# Substitutions in a minibinder against an IS200-like transposase domain

The surface that this binder covers combines a β-strand, whose backbone offers hydrogen bonds, with hydrophobic side chains from the surrounding helices and loops. It belongs to a transposase IS200-like domain-containing protein from Bacteroidota. All structures and binding effects described here are computed, not measured.

Target sequence: MPNTYTQIYIQVVFATKGRDIKIKSEVREEVEKYICGIFSNKKQKVLAIYANPDHIHIFFSYKSLQITIPELIKTVKIESTNFINDKKLCFGKFSWQEGYGAFSYAKSQKDKVVSYILNQEKHHSKKSFREEYMEMLNAFEIEFKNEYLFDFYYELR

Starting minibinder, 65 residues: ERPMRNGFIVMTGKEFLAWLRDNQDVPQALLENAKGELLVPILRPKPDNPDRYTPEEVFSLDVDR

Structure prediction before any mutation:
């Protein structure tokens, strides 16, 4: 029996560049739909997606192993940046920060992660992106050097 | 006899994908820094708290191999 089918679930998180260029609620769904289209074109199944003003969560079933996660995310960032700027969906020139976090989850955790992502607006009524991301990393007890966190999201170029 | 880069053992793209397939029930992380360097902290349950995870070893990911 070949090992050609797997159940791999990945949450990816990355952030917009610049404090003033945000994905406003009026264009959120359009950005999400375009990104889902990029994932589908690469034969991956998005299970949940939410574009916050300053960061995005994408939870997907990693069905095609012909593209690596770094290659996939690079494609998503490039194509979504072009889409957002060509359609002028944000005020000013939009870009994503360098870097991202990608986290795998067990099948038993799938519904909980989906629910978390679909409730992002309520969650962020009380917590900033930084607080959220630090909590995610702290739950894994990953010791984070500044090069993983601050160069990853806030001070690059 | 594994190659090393910047003090990390190198993991190939093929090795990382195999790891994900073989460890689907174990959380794993992949972090990209500002320089585009890809680091894989292999996560294991802590011996004294199985609900928490700790990086056992951090690899440098080489997606071109």
């Amino acid at each position: 029996m070949p090992n050609t089918y797997t159940q791999i679930y990945i949450q990816v998180v990355f952030a917009t560049k610049g404090r003033d260029i945000k994905i406003k609620s009026e264009v959120r769904e359009e950005v999400e739909k375009y990104i889902c289209g990029i994932f589908s074109n690469k034969k991956q199944k998005v299970l949940a997606i939410y574009a916050n003003p300053d960061h995005i969560h994408i939870f997907f079933s990693y069905k095609s192993l012909q593209i690596t996660i770094p290659e996939l995310i690079k494609t998503v960032k490039i194509e979504s940046t072009n889409f957002i700027n060509d359609k002028k969906l944000c005020f000013g020139k939009f870009s994503w920060q360098e870097g991202y976090g990608a986290f795998s989850y067990a099948k038993s955790q799938k519904d909980k992660v989906v629910s978390y992502i679909l409730n992002q607006e309520k969650h962020h009524s009380k917590k900033s992106f930084r607080e959220e991301y630090m909590e995610m990393l702290n739950a894994f007890e990953i010791e984070f050097k500044n090069e993983y966190l601050f160069d990853f999201y806030y001070e690059l170029r | 006899e594994r190659p090393m880069r910047n003090g990390f053992i190198v993991m190939t793209g093929k090795e990382f994908l195999a790891w994900l397939r073989d460890n689907q029930d174990v959380p794993q992380a992949l972090l990209e820094n500002a320089k585009g360097e890809l680091l894989v902290p292999i996560l294991r349950p802590k011996p004294d708290n199985p609900d928490r995870y700790t990086p056992e070893e951090v690899f440098s990911l080489d997606v071109d191999r």

Binder residues 28–32, comprising much of strand 2 and the loop position before it, pair with the target backbone at S104, A102 and Y100. Binder helix 1 meets target Y62 and L65, while strands 3 and 4 reach target F140–I142. Each trial makes one substitution in the working design, the best design so far.

## Trial 1: P27→D

Compared with the starting design, P27→D is predicted to bind more weakly. The binder's loop proline only grazes target S104 and F140, yet the aspartate variant cannot be placed reliably on the target. Proline restricts the backbone, so it may help by shaping the approach to strand 2. P27 stays.

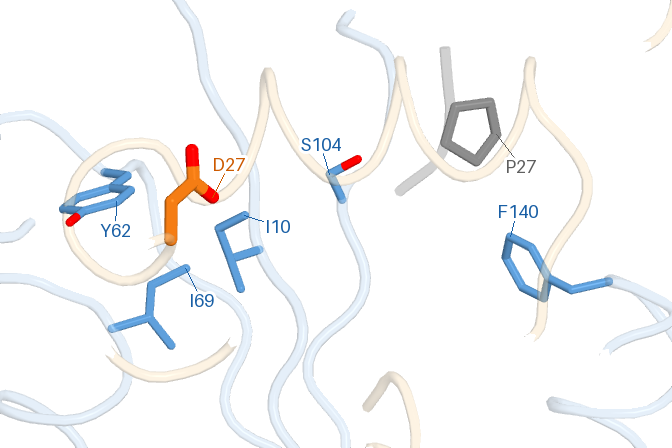
P27→D laid onto the earlier pose, with the old side chain gray, the new one orange, and target residues including S104 and F140 blue. These views use one predicted model apiece and draw its polar contacts as dashes; the text follows the consensus of the predictions, so the two can differ.

## Trial 2: L20→A

With L20→A, predicted binding suffers. In binder helix 1, L20 rests against target Y62; with alanine, no dependable complex emerges. A methyl group is probably too short to reach the aromatic ring, and leucine is retained.

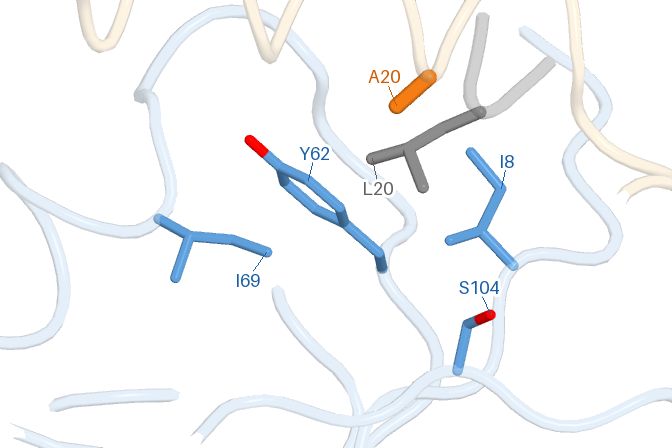
L20→A beside target I8, Y62, I69 and S104.

## Trial 3: E37→D

As far as predicted binding goes, E37→D is beneficial. Neither acid makes a steady target contact from this position in binder strand 3, and elsewhere binder K46 loses its packing against target E141. The contacts do not explain the gain. D37 enters the working design.

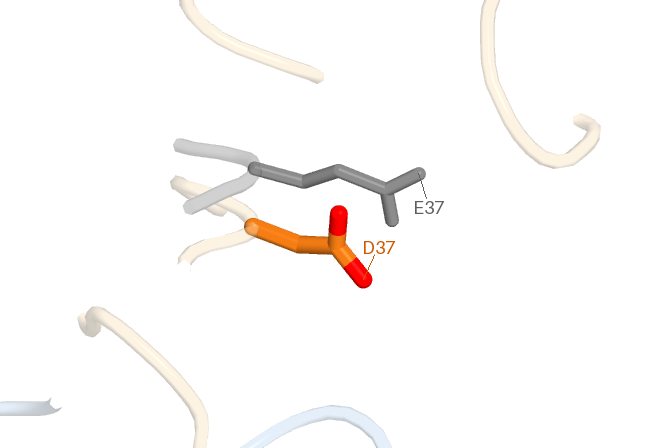
E37→D, with no target residue near enough to draw.

## Trial 4: L31→Y

Against the working design, L31→Y gives much weaker modelled binding. From binder strand 2, L31 nestles among target F103, L137, I142 and Y148. The tyrosine variant has no trustworthy bound arrangement, which suggests that this hydrophobic pocket poorly accommodates a rigid ring tipped with a hydroxyl. The substitution is dropped.

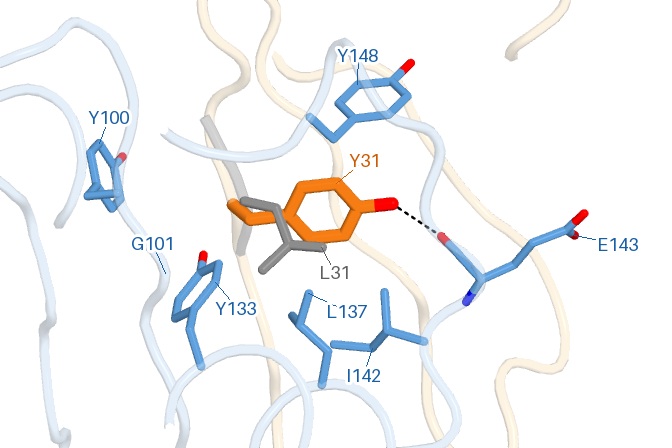
L31→Y among target residues including L137, I142 and Y148.

## Trial 5: L20→A

When L20→A is tried again, now alongside D37, predicted binding suffers greatly. The binder again gives up the leucine that touches target Y62, and again its placement becomes uncertain. A loss in both backgrounds strengthens the inference that helix 1 needs this hydrophobic reach. L20 stays.

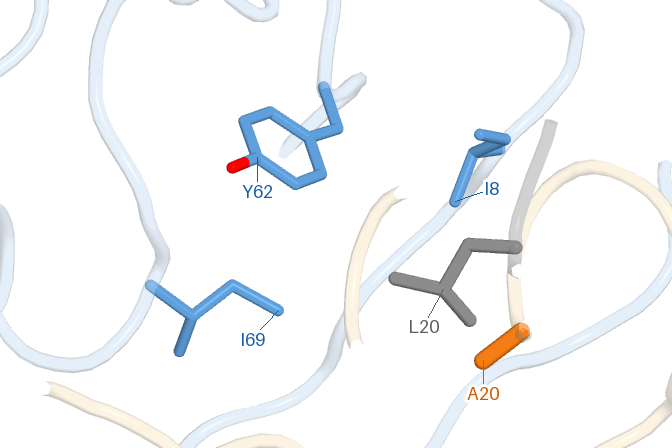
L20→A laid onto the earlier pose, near target I8, Y62 and I69.

## Trial 6: Q24→K

For binding the target, Q24→K is predicted to be strongly detrimental. The binder's loop glutamine lies against target T6 and I8 and hydrogen-bonds to the backbone of Q7. Lysine leaves the complex unresolved, perhaps because a longer, charged side chain cannot reproduce the fit of the neutral amide. Glutamine is kept.

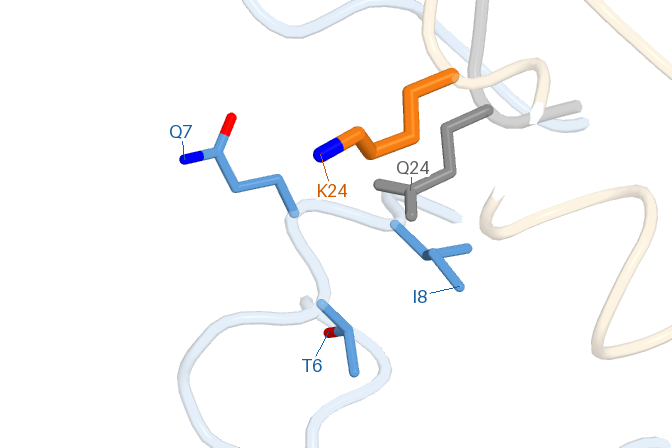
Q24→K beside target T6, Q7 and I8.

## Trial 7: E32→D

Relative to the working design, E32→D is computed to bind far more weakly. Binder E32 contacts target G99 and Y100, hydrogen-bonding to the G99 backbone through its side chain and to Y100 backbone to backbone. It also lies near the like-charged target E98. The aspartate variant finds no convincing position. Since charge is conserved, aspartate's shorter reach or poorer strand propensity is the likelier cause. E32 remains.

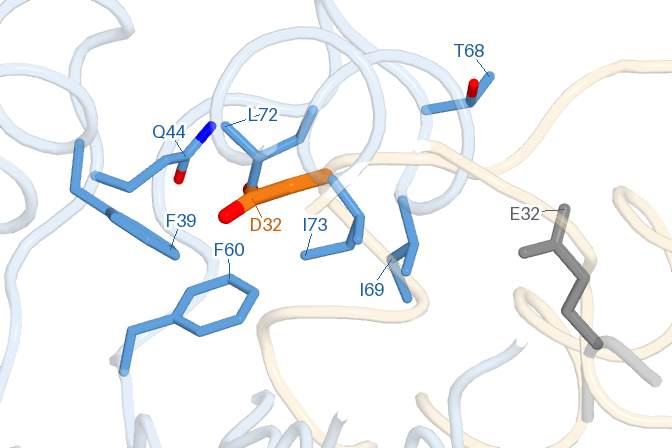
E32→D laid onto the earlier pose, with target residues including F60, T68 and I69.

## Trial 8: V26→Y

With V26→Y, modelled binding suffers severely. The binder's loop valine hydrogen-bonds to target S104 through its backbone, whereas the tyrosine variant yields no reliable complex. Tyrosine has the same backbone groups, so this contact alone does not explain the loss; a change in loop shape is one possibility. Valine stays.

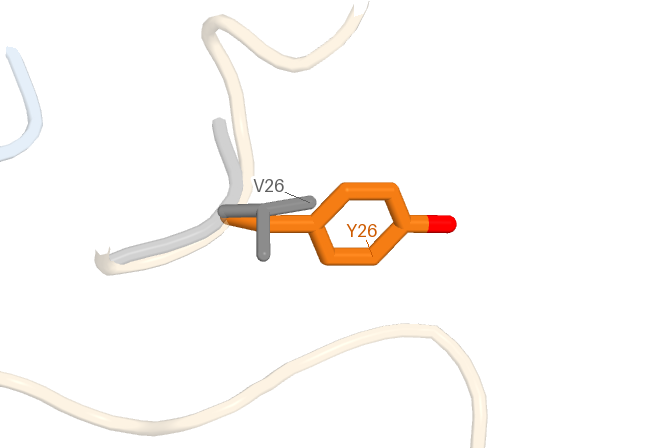
V26→Y, with no target residue within drawing range.

## Trial 9: Q28→F

In terms of predicted binding, Q28→F is highly beneficial. Binder Q28 engages target S104 through backbone hydrogen bonds. Phenylalanine preserves these and lays its ring against target I10, I69 and S104, plausibly burying hydrophobic surface that glutamine leaves unused.

The binder also shifts on the target. Binder F16 now meets target T68, binder L20 reaches target L65, and binder K46 regains its packing with target E141. Binder L17 leaves target Y62, and binder V26 loses its bond to target S104. The gain may therefore reflect this rearrangement as well as the ring itself. F28 joins D37 in the working design.

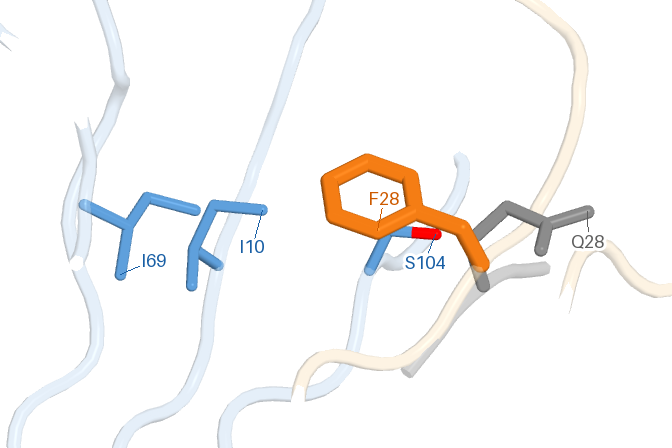
Q28→F with target I10, I69 and S104.

## Trial 10: R52→T

R52→T and the working design are about equivalent in predicted binding. The binder's loop arginine hydrogen-bonds to the backbone of target N138, while the shorter threonine merely brushes target A139. That bond apparently contributes little on balance. The substitution is not adopted.

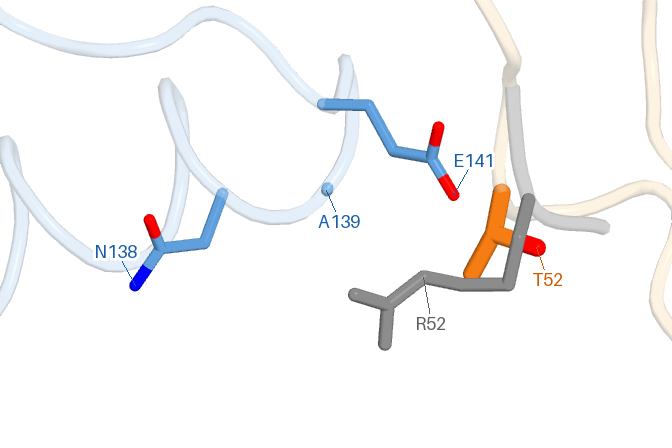
R52→T near target N138, A139 and E141.

## Trial 11: E32→M

With E32→M, computed binding is essentially unaffected. Methionine loses the side-chain hydrogen bond to target G99 but maintains contact with G99 and Y100, including the backbone pairing with Y100. Read alongside E32→D, tested before F28 was present, this suggests that a long, strand-compatible side chain matters more than charge. The working design keeps E32.

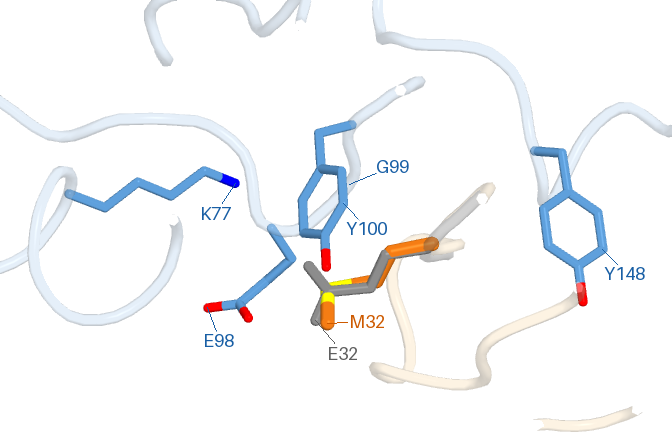
E32→M beside target residues including E98, G99 and Y100.

## Trial 12: L31→R

As far as modelled binding goes, L31→R is detrimental. Binder L31 now sits against target F103, F144 and Y148. Arginine retains Y148, reaches target I142 and hydrogen-bonds to the backbone of target E143, but loses F103 and F144. The polar bond seems a poor exchange for that aromatic packing. As with tyrosine, the pocket appears to prefer a compact nonpolar residue, and L31 stays.

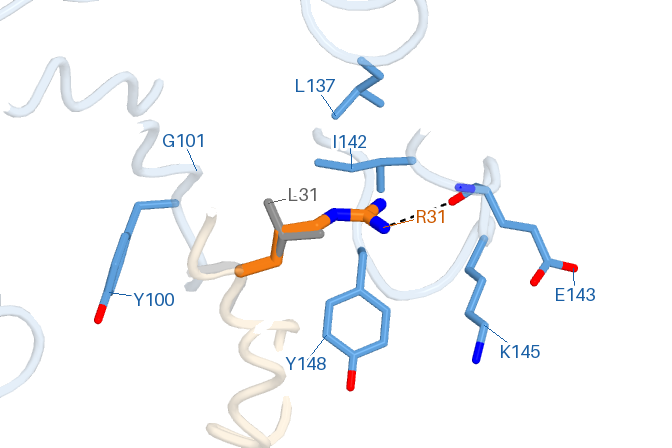
L31→R among target residues including I142, E143 and Y148.

## Trial 13: N33→D

Compared with the working design, N33→D is predicted to bind about equally well. Either side chain, on binder strand 2, lies against target E147 and Y148. Elsewhere, binder D51 gains a salt bridge to target K112 and binder T54 a hydrogen bond to target E141. These may be worth little, or may be offset by placing an acid near E147. N33 is retained.

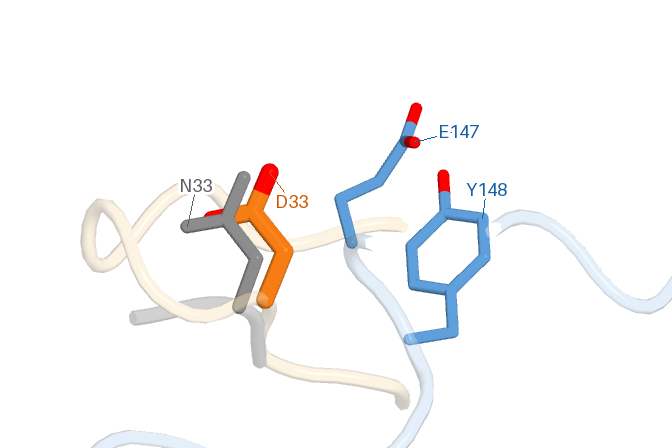
N33→D beside target E147 and Y148.

## Trial 14: D37→V

With D37→V, predicted binding suffers. Valine removes a negative charge near target E147 and touches target P70. Binder N33 and K35 gain polar interactions with E147, and binder L38 reaches target Y148. However, binder L20, Q24 and L30 lose their packing with target L65, T6 and Y100, respectively. A locally attractive change may thus loosen more valuable contacts elsewhere. D37 stays.

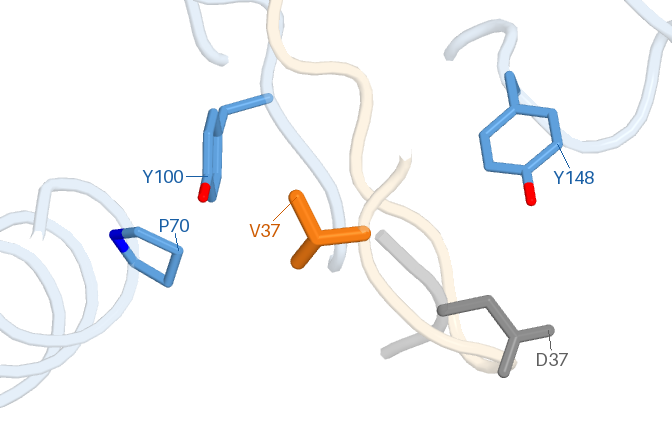
D37→V with target P70, Y100 and Y148.

## Trial 15: P55→V

For binding the target, P55→V is predicted to be beneficial. In binder strand 4, proline rests against target E141, whereas valine only skims F140 and E141; binder K46 also loses its packing with E141. Contacts do not account for the improvement. Valine favors β-structure and restores a backbone NH, so it may suit the binder's own strand better. V55 is carried forward.

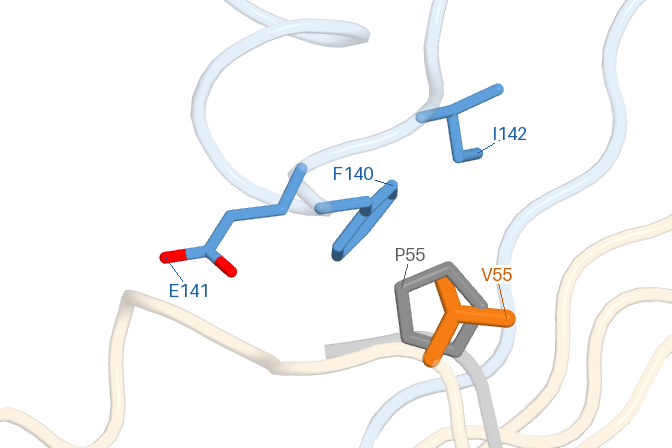
P55→V near target F140, E141 and I142.

## Trial 16: L30→W

Against the working design, L30→W gives far weaker predicted binding. On binder strand 2, L30 fits among target I69, P70 and Y100 while its backbone pairs with target A102. Tryptophan leaves no credible bound structure. Its large indole probably overfills the space and disturbs the strand pairing. Leucine is kept.

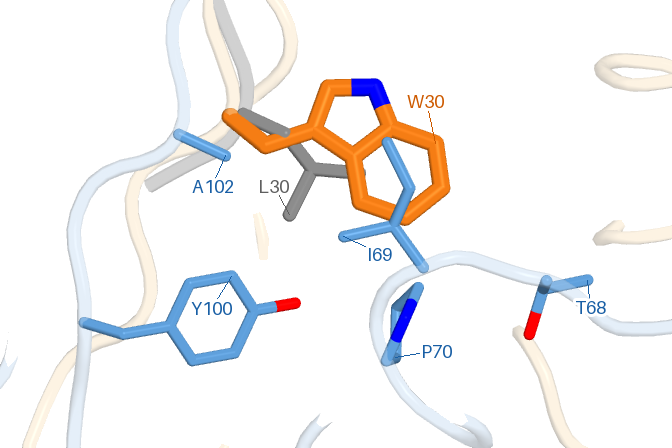
L30→W among target T68, I69, P70, Y100 and A102.

## Trial 17: L20→F

With L20→F, modelled binding suffers. Binder L20 now contacts target I8, Y62 and L65, but phenylalanine makes only glancing contact with I8. Because both alanine and phenylalanine fare worse, this helix position appears to need leucine's size and branched shape as well as its hydrophobicity. L20 remains.

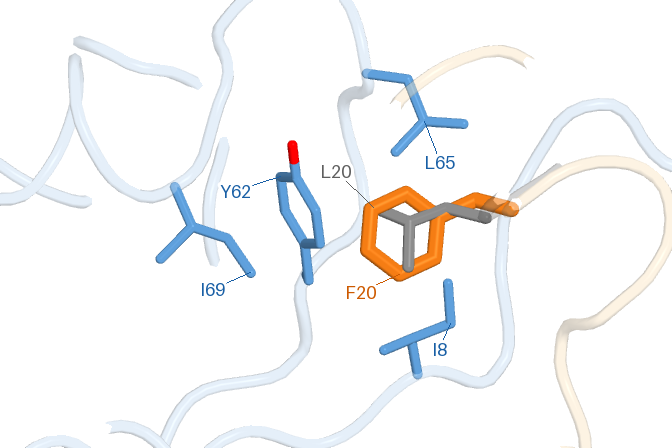
L20→F beside target I8, Y62, L65 and I69.

## The final design: E37→D/Q28→F/P55→V

The best design overall carries E37→D/Q28→F/P55→V. Its predicted binding is far better than that of the starting design, and its interface is modelled with confidence.

Final sequence: ERPMRNGFIVMTGKEFLAWLRDNQDVPFALLENAKGDLLVPILRPKPDNPDRYTVEEVFSLDVDR

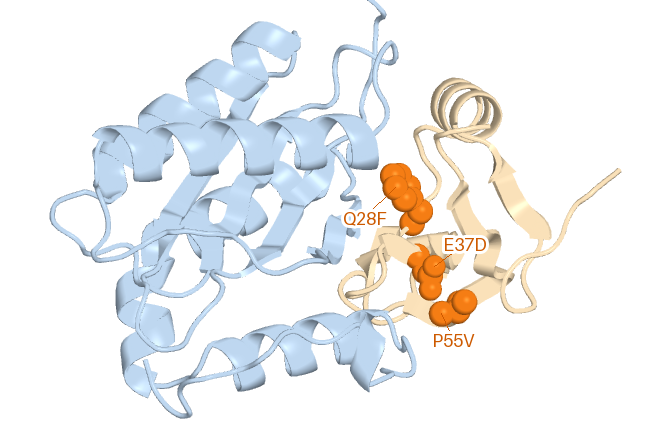
The final complex, with the target pale blue, the binder pale orange, and the side chains that differ from the start as orange spheres.

## What this target wants from a binder

The predictions favor an extended segment, binder residues 28–32, that pairs with the backbone of target Y100, A102 and S104 and carries closely fitted hydrophobic side chains. Position 28 benefits from an aromatic ring against target I10 and I69. Leucine suits position 30, beside target I69, P70 and Y100, and position 31, beside target F103, I142 and Y148. Position 32 accepts a long side chain, either glutamate or methionine.

Around this segment, the models favor binder L20 against target I8, Y62 and L65, and binder Q24 at the backbone of target Q7. They also prefer V26, P27, D37 and V55 in the binder, whose side chains make little direct contact and may act through its conformation. The polar changes tried at binder positions 33 and 52 make little predicted difference.

The predictions argue against shrinking or enlarging binder L20, placing tryptophan at 30, tyrosine or arginine at 31, lysine at 24, tyrosine at 26, aspartate at 27 or 32, or valine at 37. Added bulk is favored where it covers unused hydrophobic surface while leaving the backbone pairing intact.